A leucine on one of the target's helices lies at the heart of this binding site, between an arginine next door and the nonpolar face of nearby strands. The target is the bacterial UPF0102 protein HRbin30_01740, and the binder is a 75-residue miniprotein. Every structure here, and every gain, loss or absence of effect, is a computed estimate and not a measurement.

Target sequence: MRRKATSAATGAVGEAIACRFLESRGYRVIDRNVFCRAGELDLVAWQGDTLVFVEVKTRTSEGLRATVESVHPGKQRRLLRAAEAYLARAGLCPRETRFDVVIVTGVGEETSCTLIIGAFEDRH

Starting binder: MEELFKMPEERYKKLVSLLRKILEGEEREKLEKAVEEAERNGGLPMDFLDEMEEYIKKKHPEEKERFYRIVMGFR

The predicted pose of the binder on its target:
Amino acid sequence: MRRKATSAATGAVGEAIACRFLESRGYRVIDRNVFCRAGELDLVAWQGDTLVFVEVKTRTSEGLRATVESVHPGKQRRLLRAAEAYLARAGLCPRETRFDVVIVTGVGEETSCTLIIGAFEDRH
Amino acid sequence: MEELFKMPEERYKKLVSLLRKILEGEEREKLEKAVEEAERNGGLPMDFLDEMEEYIKKKHPEEKERFYRIVMGFR
């Protein structure tokens, strides 16, 4: 079964960049690429007493549309459920949880990260 | 067939308001033409949005977060 190695490789690089960026901003990353029944979590990190689930979006040459489509409401619901499964499995009871997004753009020295704190939340 | 980006009216207004605040000269003229086309065609051209992303990254990096929040429909 052939995987899409190109997309995975790009995502892995962007994720590593996002991880270093978040740590420089005071986050403590504790987990990466977590697979749960409900879906995958890119990064899990503490910021103080808040447990933060971070989705990493690497901008590709295909433009903004692909990035926007990757965070549609259905994806957001899956991420919320994956976070619930993570908390139960890890036995964590953080004082607060949050969902952040990091957008990684450019290559090499032109690489830029944009942090979007509290990008979405559970509305139920 | 120009690829269009459609969004709820409230987000569209926020995006246009942001861009009107930061764009000047030729770039402002491009915005006003894109707005005219959006009103006729039901959405902003994706090529225009790609240009605005690059412009903001280069000339107004302080507005990057707000741009993405609006375009992606985040809080």
């Amino acid at each position: 079964m052939r995987r899409k190695a190109t997309s995975a490789a790009t995502g892995a690089v962007g994720e590593a960049i996002a991880c270093r960026f978040l740590e420089s901003r005071g986050y403590r990353v504790i987990d990466r690429n977590v697979f749960c029944r409900a879906g995958e979590l890119d990064l899990v990190a503490w910021q103080g007493d808040t447990l933060v689930f971070v989705e990493v979006k690497t901008r590709t040459s295909e433009g903004l549309r692909a990035t926007v489509e990757s965070v549609h409401p259905g994806k957001q619901r899956r991420l919320l459920r994956a976070a619930e499964a993570y908390l139960a499995r890890a036995g964590l009871c953080p004082r607060e949880t949050r969902f952040d997004v990091v957008i990684v753009t450019g290559v090499g020295e032109e690489t830029s990260c944009t942090l979007i704190i509290g990008a979405f939340e559970d509305r139920h | 067939m120009e690829e269009l980006f459609k969004m709820p009216e409230e987000r569209y207004k926020k995006l246009v308001s942001l861009l009107r605040k930061i764009l000047e000269g030729e770039e402002r003229e491009k915005l006003e033409k894109a707005v005219e086309e959006a009103e006729r065609n039901g959405g902003l051209p994706m090529d225009f949005l790609d240009e605005m992303e690059e412009y903001i990254k280069k000339k107004h990096p302080e507005e990057k977060e707000r741009f993405y929040r609006i375009v992606m429909g985040f809080r």

That leucine is the target's Leu64, approached by the binder's third and fourth helices. Each variant changes the template, meaning the best binder so far, and is compared with it.

## Variant 1: Lys64

The change p.Lys64Met replaces a lysine in the binder's helix 4 that hydrogen-bonds to target Ser112 and rests against Thr114.

The result is a predicted gain, and this variant becomes the template. Methionine gives up the hydrogen bond and only grazes Thr114, so the contacts do not explain the improvement. An uncharged chain may simply cost less to shield from water here.

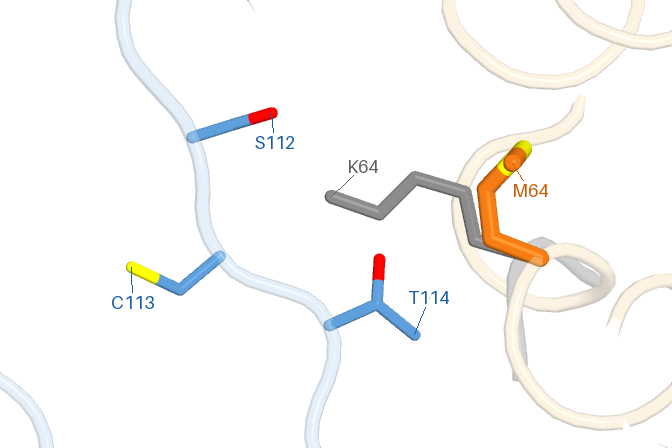
The change p.Lys64Met beside target Ser112 and Thr114, with the old side chain gray, the new one orange and target residues blue. Dashes in these pictures mark polar contacts in a single prediction; the discussion ignores those that don't recur across predictions.

## Variant 2: Glu3, Asp50, Arg69

Here p.Glu3Tyr, p.Asp50Trp and p.Arg69Met come together. In the template, Glu3 in the opening loop forms a salt bridge with target Arg65, and Asp50 in helix 3 hydrogen-bonds to the target backbone at Leu64. Arg69 in helix 4 lies against target Ile116 and bonds to the Ile117 backbone.

A large predicted loss follows, so the template stays. Tyr3 and Met69 still meet target Arg65 and Ile116 respectively, while Trp50 makes only glancing contact. The original polar bonds are gone, a likely cause, though no single change can be blamed.

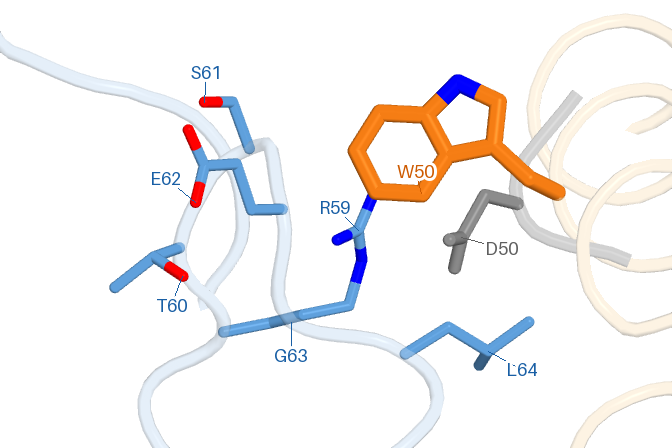
The change p.Asp50Trp near target Arg59, Gly63 and Leu64.

## Variant 3: Lys6

The binder's Lys6, a loop residue with no lasting target contact, is changed by p.Lys6Pro.

The prediction is essentially unchanged, and proline is not kept. It makes no steady contact either, consistent with a position outside the interface.

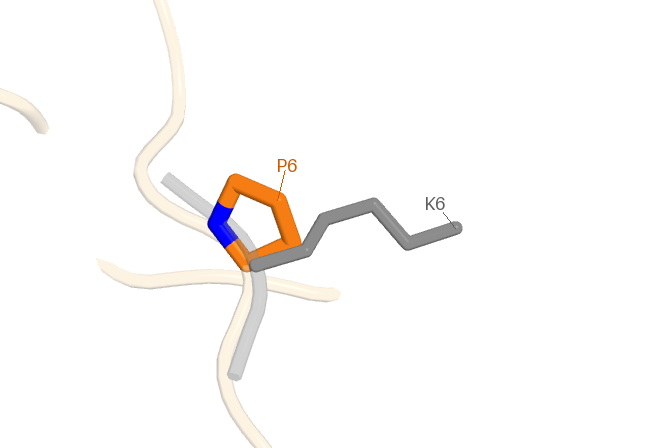
The change p.Lys6Pro, with no target residue near enough to be drawn.

## Variant 4: Arg69

On its own, p.Arg69Leu replaces the arginine that touches target Ile116 and hydrogen-bonds to the Ile117 backbone.

This brings a predicted loss and is discarded. Leucine still meets Ile116, but its side chain cannot donate a hydrogen bond. Binder Arg75 now bonds to that backbone, apparently without making up the difference. Nonpolar contact seems to be only part of Arg69's job.

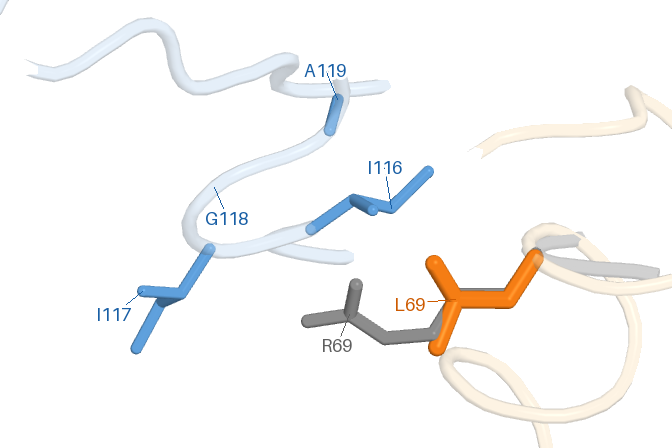
The change p.Arg69Leu beside target Ile116 and Ile117.

## Variant 5: Leu4, Tyr68

This variant pairs p.Leu4Ala with p.Tyr68Asp. Binder Leu4 has a backbone hydrogen bond with target Arg65, and Tyr68 in helix 4 spans target Leu64, Ile103, Thr114 and Ile116.

The predicted loss is large, and both changes are dropped. No reliable bound arrangement emerges, so new contacts cannot be described. Placing a short, charged side chain on a nonpolar patch is the likelier culprit, but it is not tested separately.

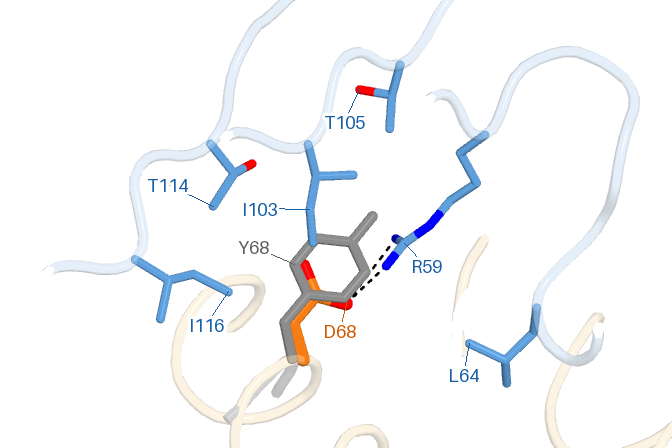
The change p.Tyr68Asp among target Leu64, Ile103, Thr114 and Ile116.

## Variant 6: Glu53

With p.Glu53Lys, the charge is reversed on a helix 3 residue that forms a salt bridge with target Arg59.

The template is retained, as the variant shows a predicted loss. Lysine just brushes target Leu64, and binder Met72 loses touch with target Ile103. Trading attraction to Arg59 for a like charge probably accounts for the decline.

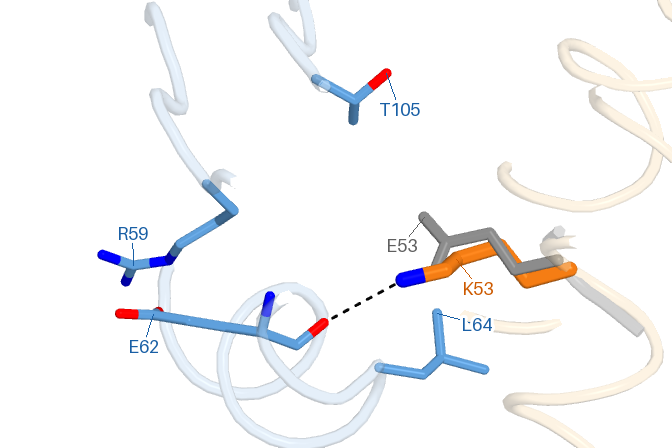
The change p.Glu53Lys near target Arg59 and Leu64.

## Variant 7: Met46, Met72

Two methionines are replaced, by p.Met46Phe and p.Met72Leu. The first, in helix 3, lies against target Leu64 and Arg65. The second, in helix 4, touches target Thr67, Val68, Val71 and Ile103.

Together they yield a predicted gain and enter the template. Phe46 keeps the same partners, while Leu72 concentrates on target Thr67 and Val68. Binder Glu53 also comes against target Leu64. Less flexible nonpolar side chains may fit this surface at lower cost, though neither change can be credited alone.

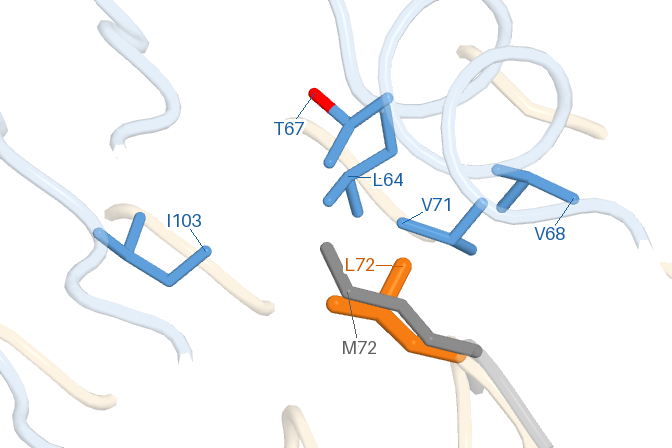
The change p.Met72Leu beside target Thr67, Val68 and Val71.

## Variant 8: Glu53, Arg69

Next come p.Glu53Leu and p.Arg69Phe. Glu53 pairs with target Arg59 and touches Leu64, while Arg69 meets target Ile116 and the Ile117 backbone.

The pair produces a large predicted loss and is set aside. Leu53 leans on Arg59 without a salt bridge, and Phe69 covers Ile116 and Ala119 without a hydrogen bond. Binder Lys57 also loses its bond to target Thr105. New contacts elsewhere evidently fail to offset these missing polar interactions.

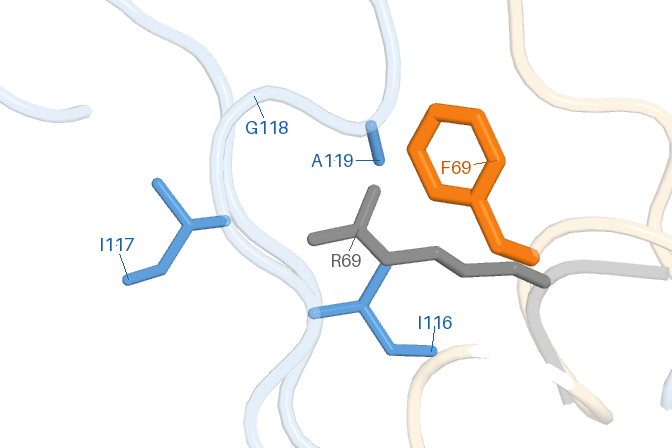
The change p.Arg69Phe beside target Ile116, Ile117 and Ala119.

## Variant 9: Leu49, Met64

The changes p.Leu49Asp and p.Met64Ala affect residues with light contacts: Leu49 in helix 3 skims target Leu64, and the binder's Met64 skims target Thr114.

Neither is kept, because the predicted loss is large. The replacements touch the same partners just as lightly, but the binder's Glu3 and Phe5 lose hold of target Arg65 and Val68. Aspartate may disturb the binder's own packing, although alanine could also contribute.

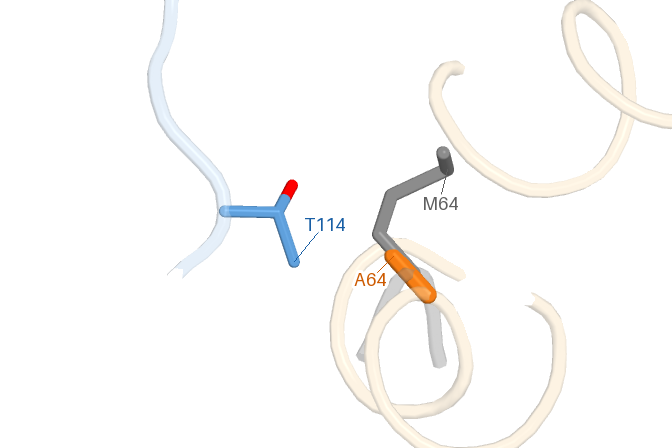
The change p.Met64Ala beside target Thr114.

## Variant 10: Phe46, Glu65, Val71

This variant combines p.Phe46Glu, p.Glu65Gln and p.Val71Ala. Phe46 covers target Leu64 and Arg65. In the binder's helix 4, Glu65 lightly contacts target Thr114, Leu115 and Ile116, and Val71 grazes target Val68.

A large predicted loss leaves the template in place. Glu46 gains a salt bridge to target Arg65 but leaves Leu64, Gln65 bonds to the target's Leu115 backbone, and Ala71 remains marginal. The new polar bonds may be a poor exchange for nonpolar cover over Leu64.

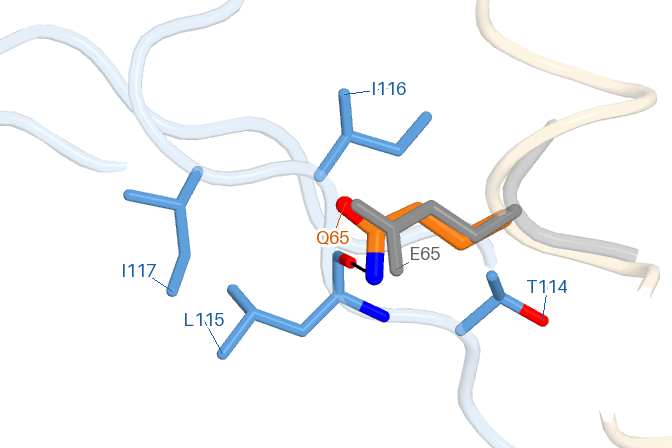
The change p.Glu65Gln beside target Thr114, Leu115 and Ile116.

## Variant 11: Phe74

In the binder's closing loop, p.Phe74Leu shrinks a side chain that contacts target Val71, Val101, Ile116 and Ala119.

The predicted effect is neutral, and phenylalanine stays. Leucine retains only Ile116 and Ala119, which suggests that a smaller nonpolar group is adequate here.

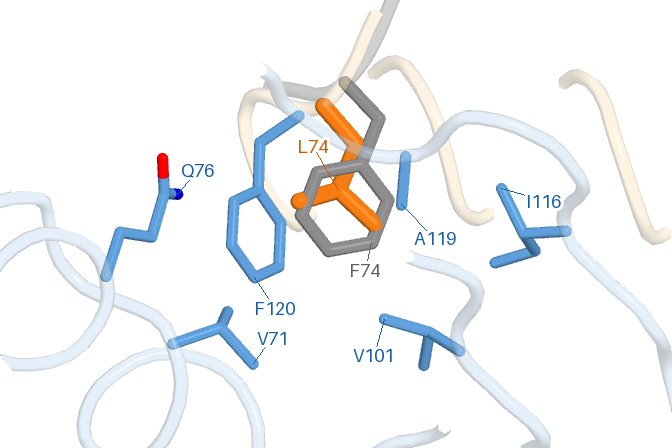
The change p.Phe74Leu among target Val71, Val101, Ile116 and Ala119.

## Variant 12: Phe5, Glu37, Lys57

The changes are p.Phe5His, p.Glu37Ile and p.Lys57Gln. Phe5 in the opening loop rests on target Val68, Glu37 in helix 2 has no steady target contact, and Lys57 in helix 3 hydrogen-bonds to target Thr105.

All three pass into the template with a predicted gain. His5 keeps the Val68 contact, Ile37 stays clear of the target, and Gln57 bonds to target Ser112 instead. Binder Phe46 now also reaches target Val68. Removing a positive charge near target Arg59 may help, but the contributions cannot be separated.

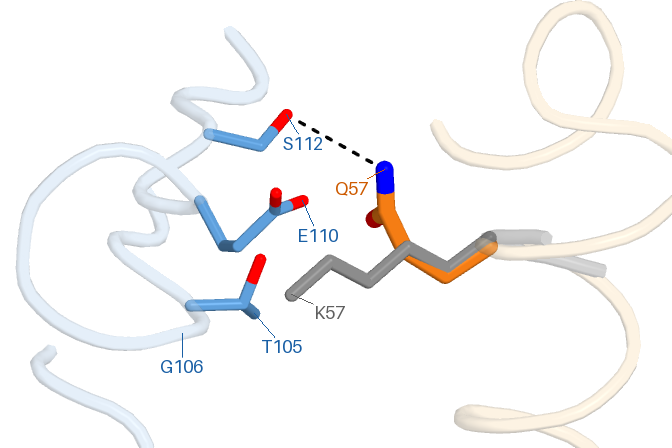
The change p.Lys57Gln near target Thr105 and Ser112.

## Variant 13: Glu3, Phe74

Now p.Glu3Lys accompanies p.Phe74Leu. In this template, Glu3 lies against target Arg65 without a salt bridge, and Phe74 contacts target Val71, Val101, Ile116 and Ala119.

No clear predicted difference results, and the template stands. Lys3 also lies along Arg65, while Leu74 misses only Val101. The charge at binder position 3 appears to matter little here.

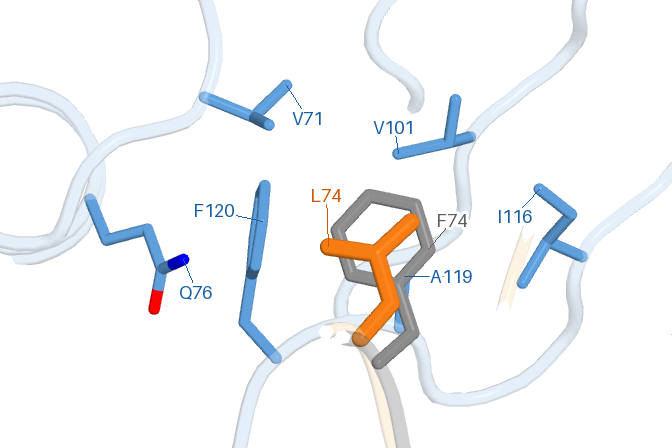
The change p.Phe74Leu near target Val71, Ile116 and Ala119.

## Variant 14: Asp50, Arg69

Both p.Asp50Glu and p.Arg69Lys preserve charge. Asp50 sits against target Gly63 and bonds to the Leu64 backbone, while Arg69 contacts target Ile116 and bonds to the Ile117 backbone.

The outcome is a predicted loss, so neither is adopted. Glu50 keeps its backbone bond, but Lys69 keeps only the Ile116 contact. The binder's Glu53, Phe67 and Tyr68 all lose contact with target Leu64. Side-chain length and shape seem to matter as well as charge.

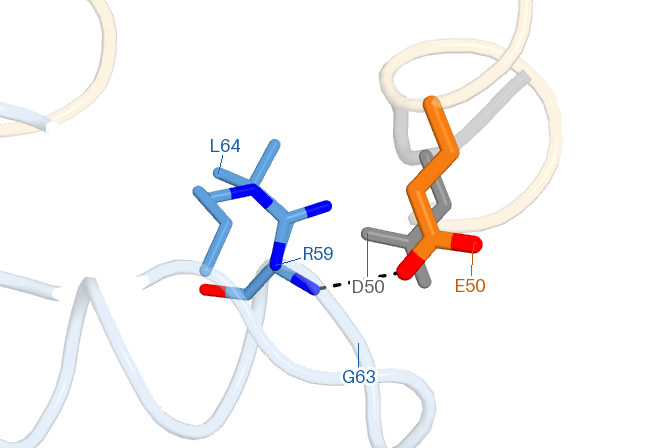
The change p.Asp50Glu near target Gly63 and Leu64.

## Variant 15: Phe74

The change p.Phe74Leu is made alone on the current template, where the ring meets target Val71, Val101, Ile116 and Ala119.

The prediction holds level, and the template is unaltered. Leucine reaches all but Val101, a contact that appears dispensable.

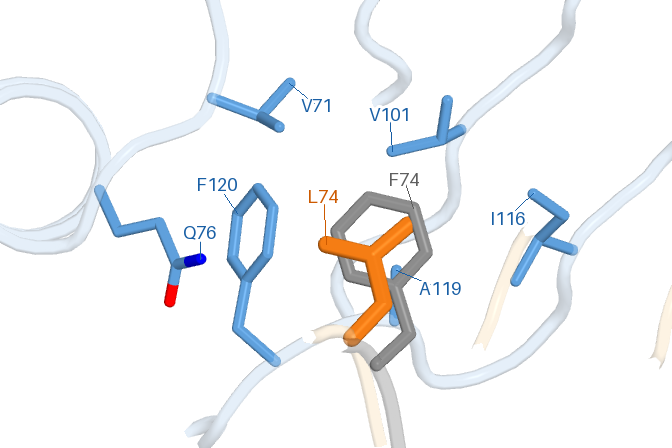
The change p.Phe74Leu beside target Val71, Val101 and Ile116.

## Variant 16: Glu3, Arg66, Phe74

This variant joins p.Glu3Lys, p.Arg66Lys and p.Phe74Leu. Glu3 touches target Arg65, Arg66 in helix 4 has no persistent target contact, and Phe74 occupies its patch around target Val101 and Ile116.

There is no appreciable predicted gain or loss, and nothing is carried forward. Neither lysine holds a steady contact, while Leu74 meets target Val71, Ile116 and Ala119. These positions appear tolerant of such replacements.

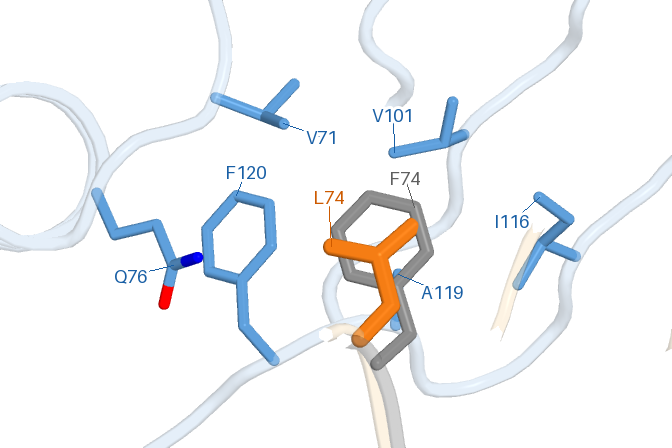
The change p.Phe74Leu near target Val101, Ile116 and Ala119.

## What the target asks of a binder

The best design is variant 12, which carries p.Phe5His, p.Glu37Ile, p.Met46Phe, p.Lys57Gln, p.Lys64Met and p.Met72Leu. It shows a large predicted gain over the start, with a confidently modelled interface.

Final binder: MEELHKMPEERYKKLVSLLRKILEGEEREKLEKAVEIAERNGGLPFDFLDEMEEYIQKKHPEEMERFYRIVLGFR

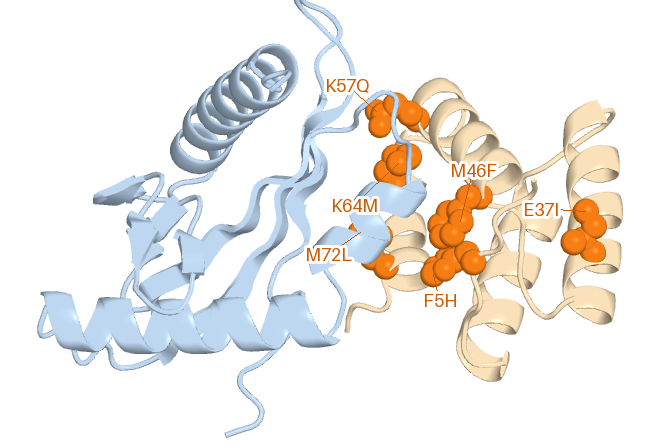
The whole final complex, with the target pale blue, the binder pale orange and side chains that differ from the start as orange spheres.

The predictions favor nonpolar cover over the target's Leu64, Val68 and neighboring strands, supplied by the binder's Phe46, Phe67, Tyr68 and Leu72. Binder position 74 accepts phenylalanine or leucine, and position 64 does better with methionine than lysine.

Around this core, they favor precisely placed polar groups on the binder: Glu53 for target Arg59, Arg69 for the Ile117 backbone and, less certainly, Asp50 for the Leu64 backbone and Gln57 for Ser112. They weigh against replacing Glu53 or Arg69. Acidic side chains at binder positions 46, 49 and 68 also look best avoided, although each appears only alongside other changes.